# A minibinder against a Chlamydiia rRNA methyltransferase

The starting design is an 89-residue minibinder that lays a strand and a helix against 16S rRNA (cytosine(1402)-N(4))-methyltransferase from Chlamydiia.

Target sequence, possibly only part of the protein: MKHIPVMLSESLEIFKGQNLKTFFDGTLGAAGFAKALLEDHPEIETYVGCDRDEKALALARENLKGFEGKVTFVHANFSDLKEELKMRGIEKIDGFFLTWEYHRCS

Starting binder sequence: QRARRPSFDLEDVAAILQRIDRTMERNRPLSPREFRRKLKRLLRRFPERSGPSPSRIRVKLLFTPLPPGDGDGDGGDDFKITMTIVPEQ

The binder's second strand pairs with a target strand, Phe79, Ile81, Met83 and Ile85 making backbone hydrogen bonds to target Tyr102, Trp100, Leu98 and Phe96. Its first helix covers the nonpolar side chains there, while its first strand rests on the target helix bearing Met7 and Ile14. All structures and binding changes are computed rather than measured, reflecting how a prediction model rates each variant's interface.

## 1. Met24Leu + Leu62Ile

Met24Leu + Leu62Ile is predicted to be harmless but no improvement, so the parent sequence stays. In the binder's first helix, Leu24 meets target Trp100 as methionine did. In its first strand, Ile62 keeps target Met7 and Glu10 and adds Ser11. Both sites seem to accept similarly sized nonpolar side chains.

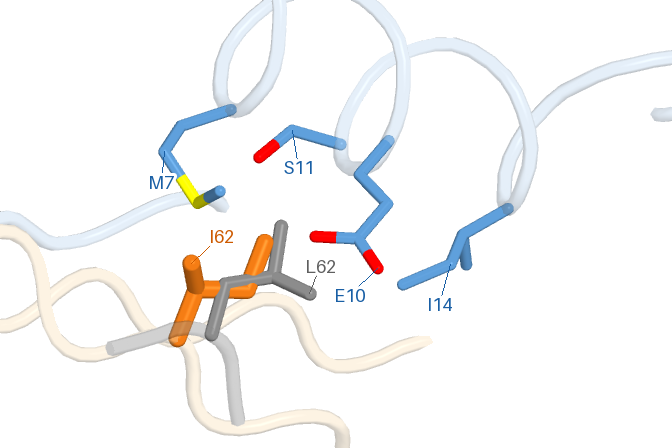
Leu62Ile, with the old side chain gray, the new one orange, and target Met7, Glu10, Ser11 and Ile14 blue. Only one of the repeated predictions is pictured each time, with dashes for its possible hydrogen bonds; some don't hold up in repeat predictions, and the text doesn't count them.

## 2. Arg5Lys + Met83Arg

The Arg5Lys + Met83Arg variant is expected to be a weaker binder and is dropped. Binder loop residue Arg5 lay against target Asn19, and Met83 against target Leu98 and Trp100. The variant cannot be placed reliably. A charge in that nonpolar patch is a plausible cause, though the mutations are not separated.

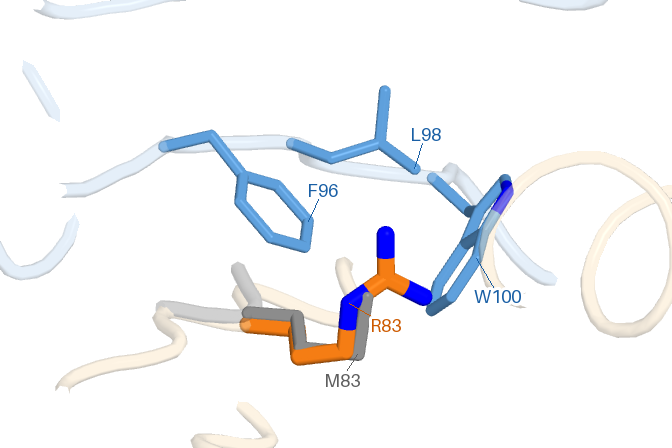
Met83Arg beside target Phe96, Leu98 and Trp100.

## 3. Asp9Ala + Leu66Ser + Lys80Arg + Thr82Val

By the score, Asp9Ala + Leu66Ser + Lys80Arg + Thr82Val ties with the parent sequence, which stands. On the binder's second strand, Arg80 gains a salt bridge to target Glu101, while Val82, lacking a hydroxyl, loses the hydrogen bond to target Thr99. In the binder's loops, Ser66 lets go of target Glu101 and Ala9 stays peripheral. Gains and losses may cancel.

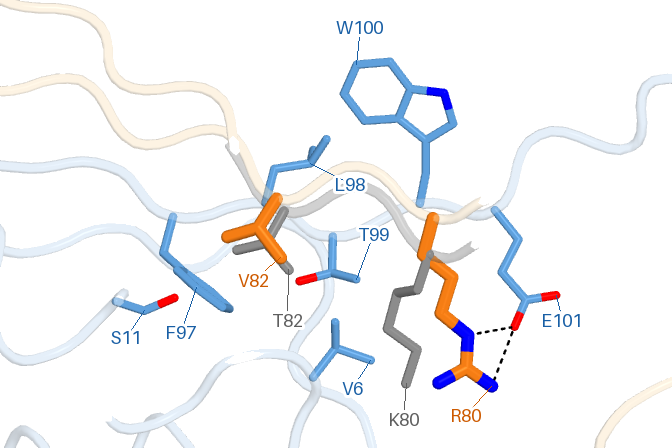
Thr82Val and Lys80Arg near target Val6, Phe97, Thr99 and Glu101.

## 4. Leu10Glu + Phe79Asn

Leu10Glu + Phe79Asn is predicted to be very harmful and is discarded. Leu10, opening the binder's first helix, rested on target Leu85, Lys86 and Glu91, and binder Phe79 on target Tyr102. No dependable arrangement emerges for the variant. Both mutations make a nonpolar contact residue polar, and the new glutamate may also repel target Glu91.

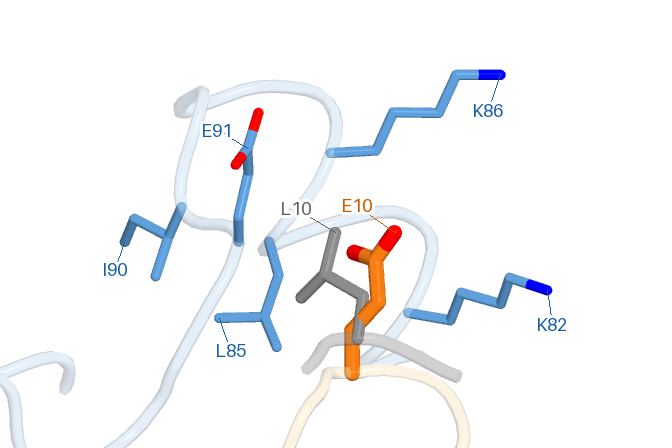
Leu10Glu among target Leu85, Lys86, Ile90 and Glu91.

## 5. Asp9Ser + Phe35Val

With Asp9Ser + Phe35Val, the design is expected to be a stronger binder and becomes the parent sequence. Binder residue 9 only grazes target Glu91 before and after, and second-helix residue 35 shifts its faint contact from target Trp100 to Tyr102. Binder Met24 now reaches that tyrosine too. Removing an acid near target Glu91 may help, but such marginal contacts explain little.

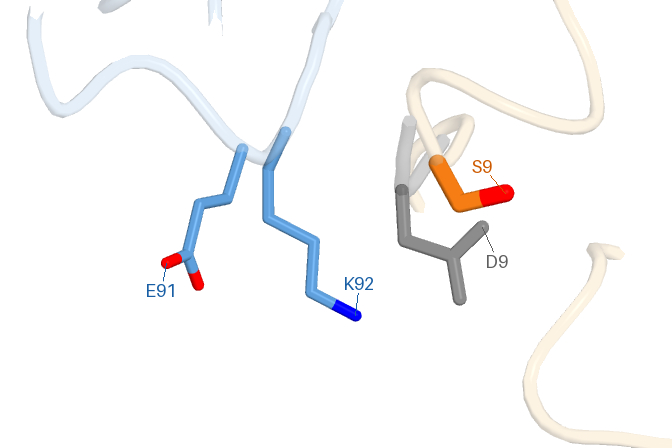
Asp9Ser next to target Glu91 and Lys92.

## 6. Leu10Ala + Asp78Asn

Leu10Ala + Asp78Asn is superior by the score, and both mutations carry forward. Binder Ala10 trades target Lys86 for Ile93 and restores the starting design's backbone hydrogen bond to target Glu91. Binder Ala14 settles against target Leu81 and Lys82, suggesting that a small residue 10 lets the helix sit closer. Binder loop residue Asn78 still touches target His103 but lacks the aspartate's hydrogen bonds in this model.

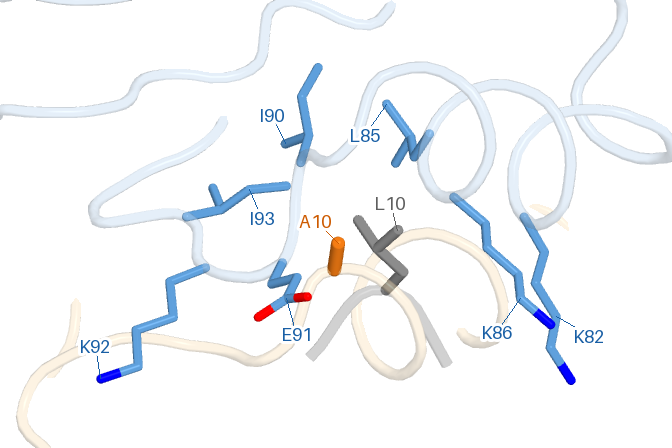
Leu10Ala with target Leu85, Lys86, Ile90, Glu91 and Ile93.

## 7. Pro29Asp + Ser31Thr

Pro29Asp + Ser31Thr is predicted to be helpful and joins the parent sequence. Where proline hardly reached the target, binder Asp29 forms a salt bridge with target Arg104 and a backbone hydrogen bond to Tyr102. Binder Thr31 merely brushes that arginine, but loop neighbours Asn27, Arg28 and Leu30 gain backbone bonds to the target's C-terminal stretch. Replacing the rigid proline may free the whole loop to engage.

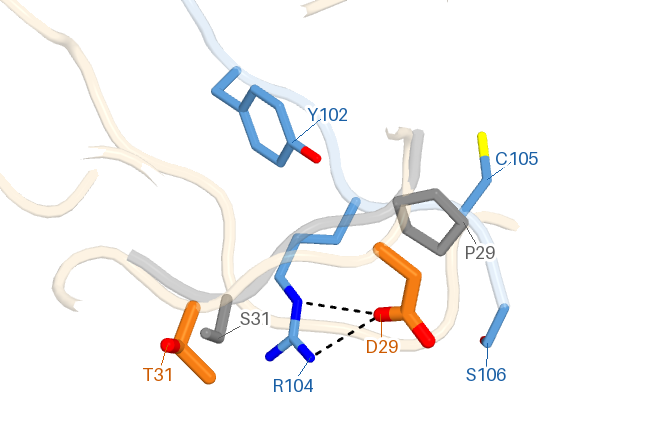
Pro29Asp and Ser31Thr by target Tyr102, Arg104, Cys105 and Ser106.

## 8. Asp74Tyr + Met83Leu + Pro87Ala + Glu88Lys

The variant Asp74Tyr + Met83Leu + Pro87Ala + Glu88Lys is expected to be a stronger binder and is adopted. Ending the binder's second strand, Ala87 gains a backbone hydrogen bond to target Asp94, perhaps because alanine has the amide hydrogen that proline lacks. Binder Lys88 newly meets target Gln18, binder Leu83 keeps the backbone pairing with target Leu98, and binder loop position 74 remains unengaged. No mutation can be credited alone.

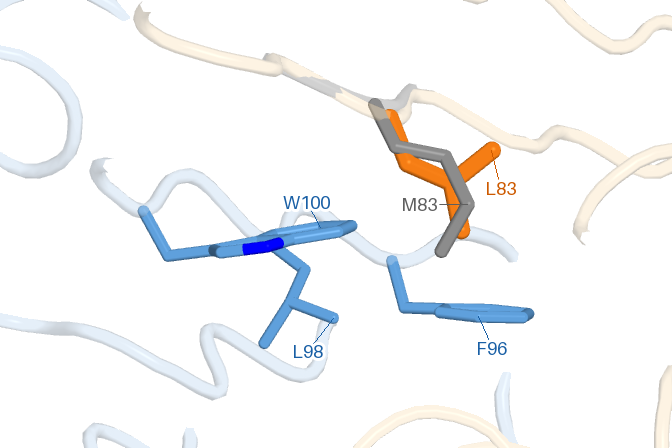
Met83Leu beside target Phe96, Leu98 and Trp100.

## 9. Glu11Asp + Phe79Val

Glu11Asp + Phe79Val is level by the score, leaving the parent sequence unchanged. In the binder's first helix, the shorter Asp11 touches target Lys82 without the former salt bridge. Binder Val79 preserves both pairing and packing with target Tyr102, so a ring seems unnecessary there. The salt bridge from binder Asp29 to target Arg104 also disappears, at no evident cost.

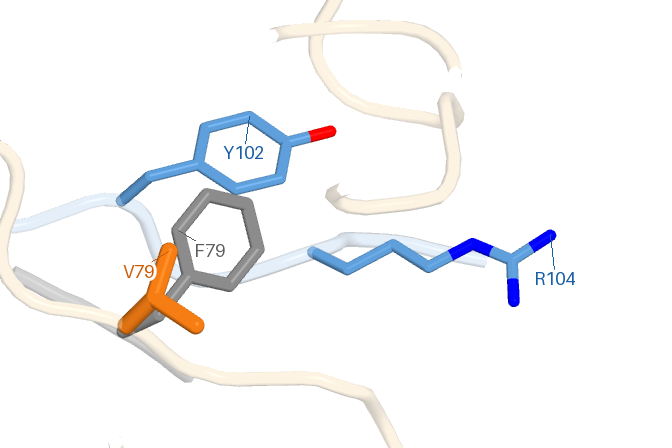
Phe79Val near target Tyr102 and Arg104.

## 10. Met24Val + Tyr74Phe

Met24Val + Tyr74Phe is inferior by the score and is not kept. Binder Met24 spanned target Trp100 and Tyr102, whereas valine reaches only the tyrosine. Binder residue 74 makes no lasting contact either way. Valine is thus the likelier cause, being shorter and less suited to a helix than methionine or leucine.

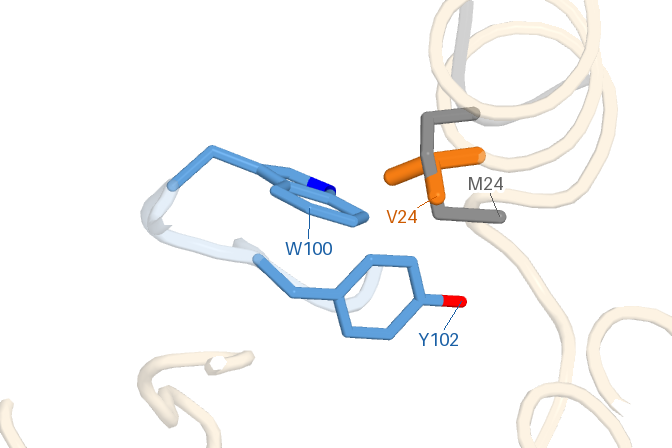
Met24Val with target Trp100 and Tyr102.

## 11. Phe8Leu + Leu17Met

Phe8Leu + Leu17Met is predicted to be harmful, so the parent sequence remains. Binder loop residue 8 keeps its backbone bond to target Ile93 but loses Asp94 and Phe96. In the binder's first helix, Met17 retains leucine's partners and adds target Gly26 and Leu81. Lost aromatic packing, or the cost of ordering a flexible methionine, may outweigh those additions.

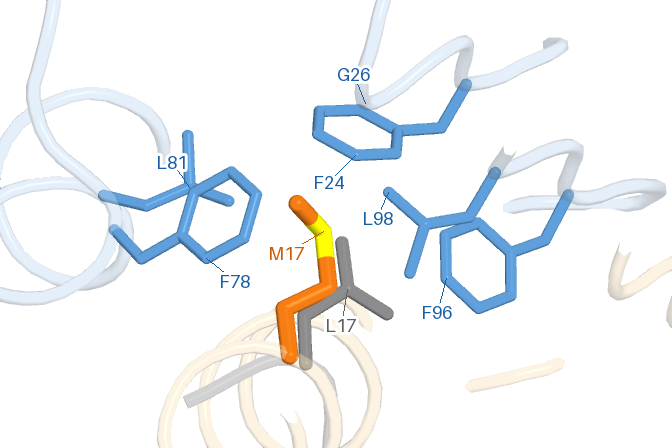
Leu17Met among target Phe24, Gly26, Phe78, Leu81, Phe96 and Leu98.

## 12. Leu30Gly + Leu62Ala

The Leu30Gly + Leu62Ala variant is expected to be a much weaker binder and is set aside. Binder Ala62 no longer reaches target Met7 and Glu10, which leucine and isoleucine both cover. Binder Gly30 keeps a backbone bond to target Tyr102 but loses the one to Arg104. Glycine may loosen the loop while alanine leaves a gap against the target helix.

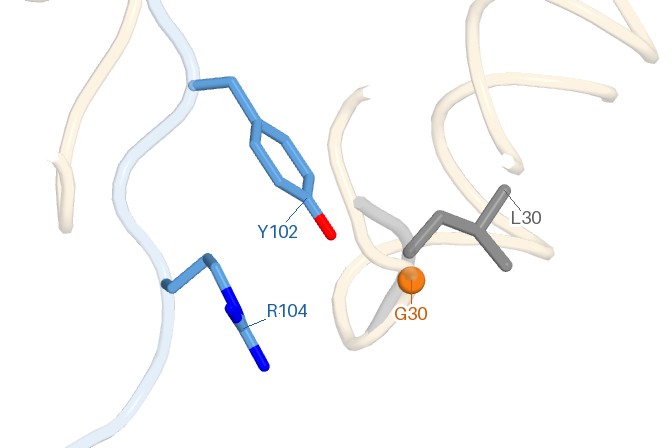
Leu30Gly by target Tyr102 and Arg104.

## 13. Lys38Arg + Phe79Val

Lys38Arg + Phe79Val is predicted to be harmless, with no gain to carry forward. Residue 38, in the binder's second helix, has no stable target partner in either form. Binder Val79 again holds target Tyr102 through backbone pairing and packing, supporting the idea that a smaller, strand-favoring nonpolar residue suffices.

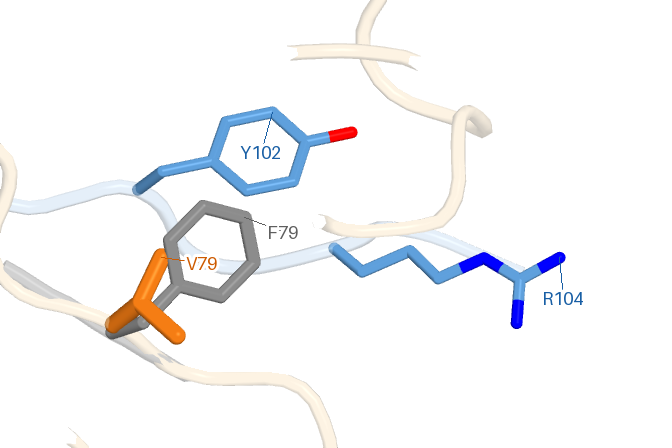
Phe79Val alongside target Tyr102 and Arg104.

## 14. Met24Leu + Asn27His + Leu30Asp + Val59Leu

Met24Leu + Asn27His + Leu30Asp + Val59Leu is inferior by the score and is dropped. Each mutated residue keeps its target partners: Trp100 and Tyr102 for position 24, Tyr102 for 27, Tyr102 and Arg104 for 30, and faintly Ile14 for 59. These contacts do not explain the decline. Elsewhere, binder Ile20 loses target Leu98, and binder Asp29 its salt bridge.

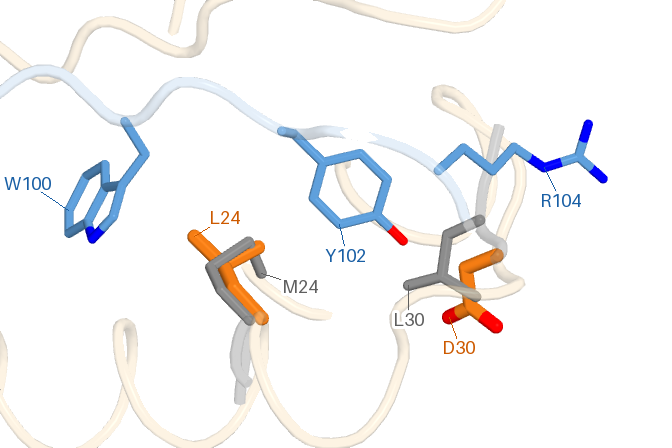
Leu30Asp and Met24Leu near target Trp100, Tyr102 and Arg104.

## 15. Ala10Phe + Ile81Thr

Ala10Phe + Ile81Thr is predicted to be very harmful, and the parent sequence stands. Binder Phe10 gains target Lys82 and Lys86 but loses Ile93, while binder Phe8 and Ile16 leave target Phe96, as though the ring displaces the helix. Binder Thr81 still pairs with target Trp100 but brings a hydroxyl to a nonpolar contact. Either mutation could be responsible.

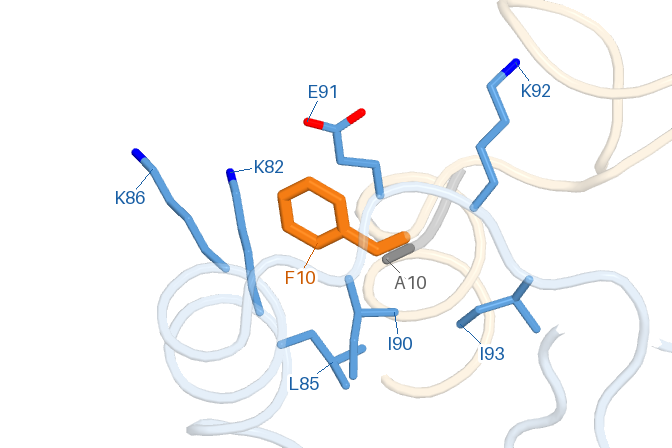
Ala10Phe among target Lys82, Leu85, Lys86, Glu91 and Ile93.

## 16. Ala14Gly + Asp29Glu

With Ala14Gly + Asp29Glu, the design is expected to be a much weaker binder and is not retained. Binder Gly14 all but loses target Leu81 and Lys82, and glycine may also destabilize the helix. Binder Glu29 makes backbone bonds to target Tyr102 and Arg104 but no salt bridge. Variant 9 tolerates losing that bridge, which points tentatively to the glycine.

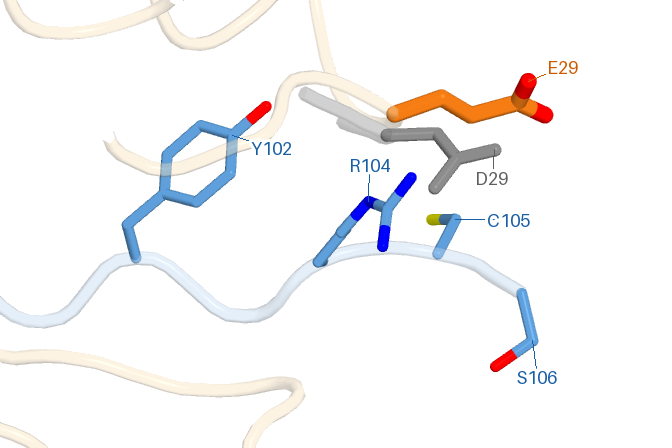
Asp29Glu with target Tyr102, Arg104, Cys105 and Ser106.

## The final design and what the target wants

The best design is variant 8, expected to be a much stronger binder than the start. It carries Asp9Ser + Leu10Ala + Pro29Asp + Ser31Thr + Phe35Val + Asp74Tyr + Asp78Asn + Met83Leu + Pro87Ala + Glu88Lys.

Final binder sequence: QRARRPSFSAEDVAAILQRIDRTMERNRDLTPREVRRKLKRLLRRFPERSGPSPSRIRVKLLFTPLPPGDGDGYGGDNFKITLTIVAKQ

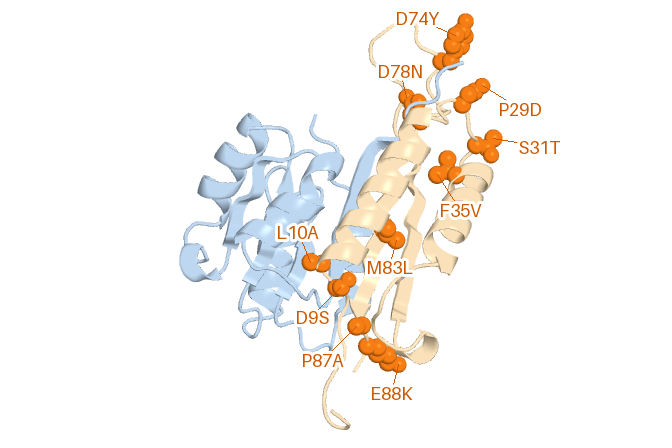
The final complex, with the target pale blue, the binder pale orange, and side chains that differ from the start as orange spheres.

The predictions favor a binder strand, residues 79 to 87, paired along target Tyr102 to Asp94. Its pairing positions are best nonpolar: phenylalanine or valine at 79, isoleucine at 81 and 85, leucine or methionine at 83, and alanine at 87. Over the target's aromatic face they favor binder Phe8, Leu17, Ile20 and a long nonpolar residue 24, with alanines at 10 and 14 where the helices meet. On the flanks they favor leucine or isoleucine at binder position 62 against target Met7, and aspartate at 29 in a loop hydrogen-bonded to the target's C-terminal stretch.

Because the mutations come in groups, these preferences are inferences. With that caution, the predictions argue against charged or polar residues at binder positions 10, 79, 81 and 83, a bulky ring at 10, smaller side chains at 8, 24 and 62, glycine at 14 and 30, and proline at 29 and 87.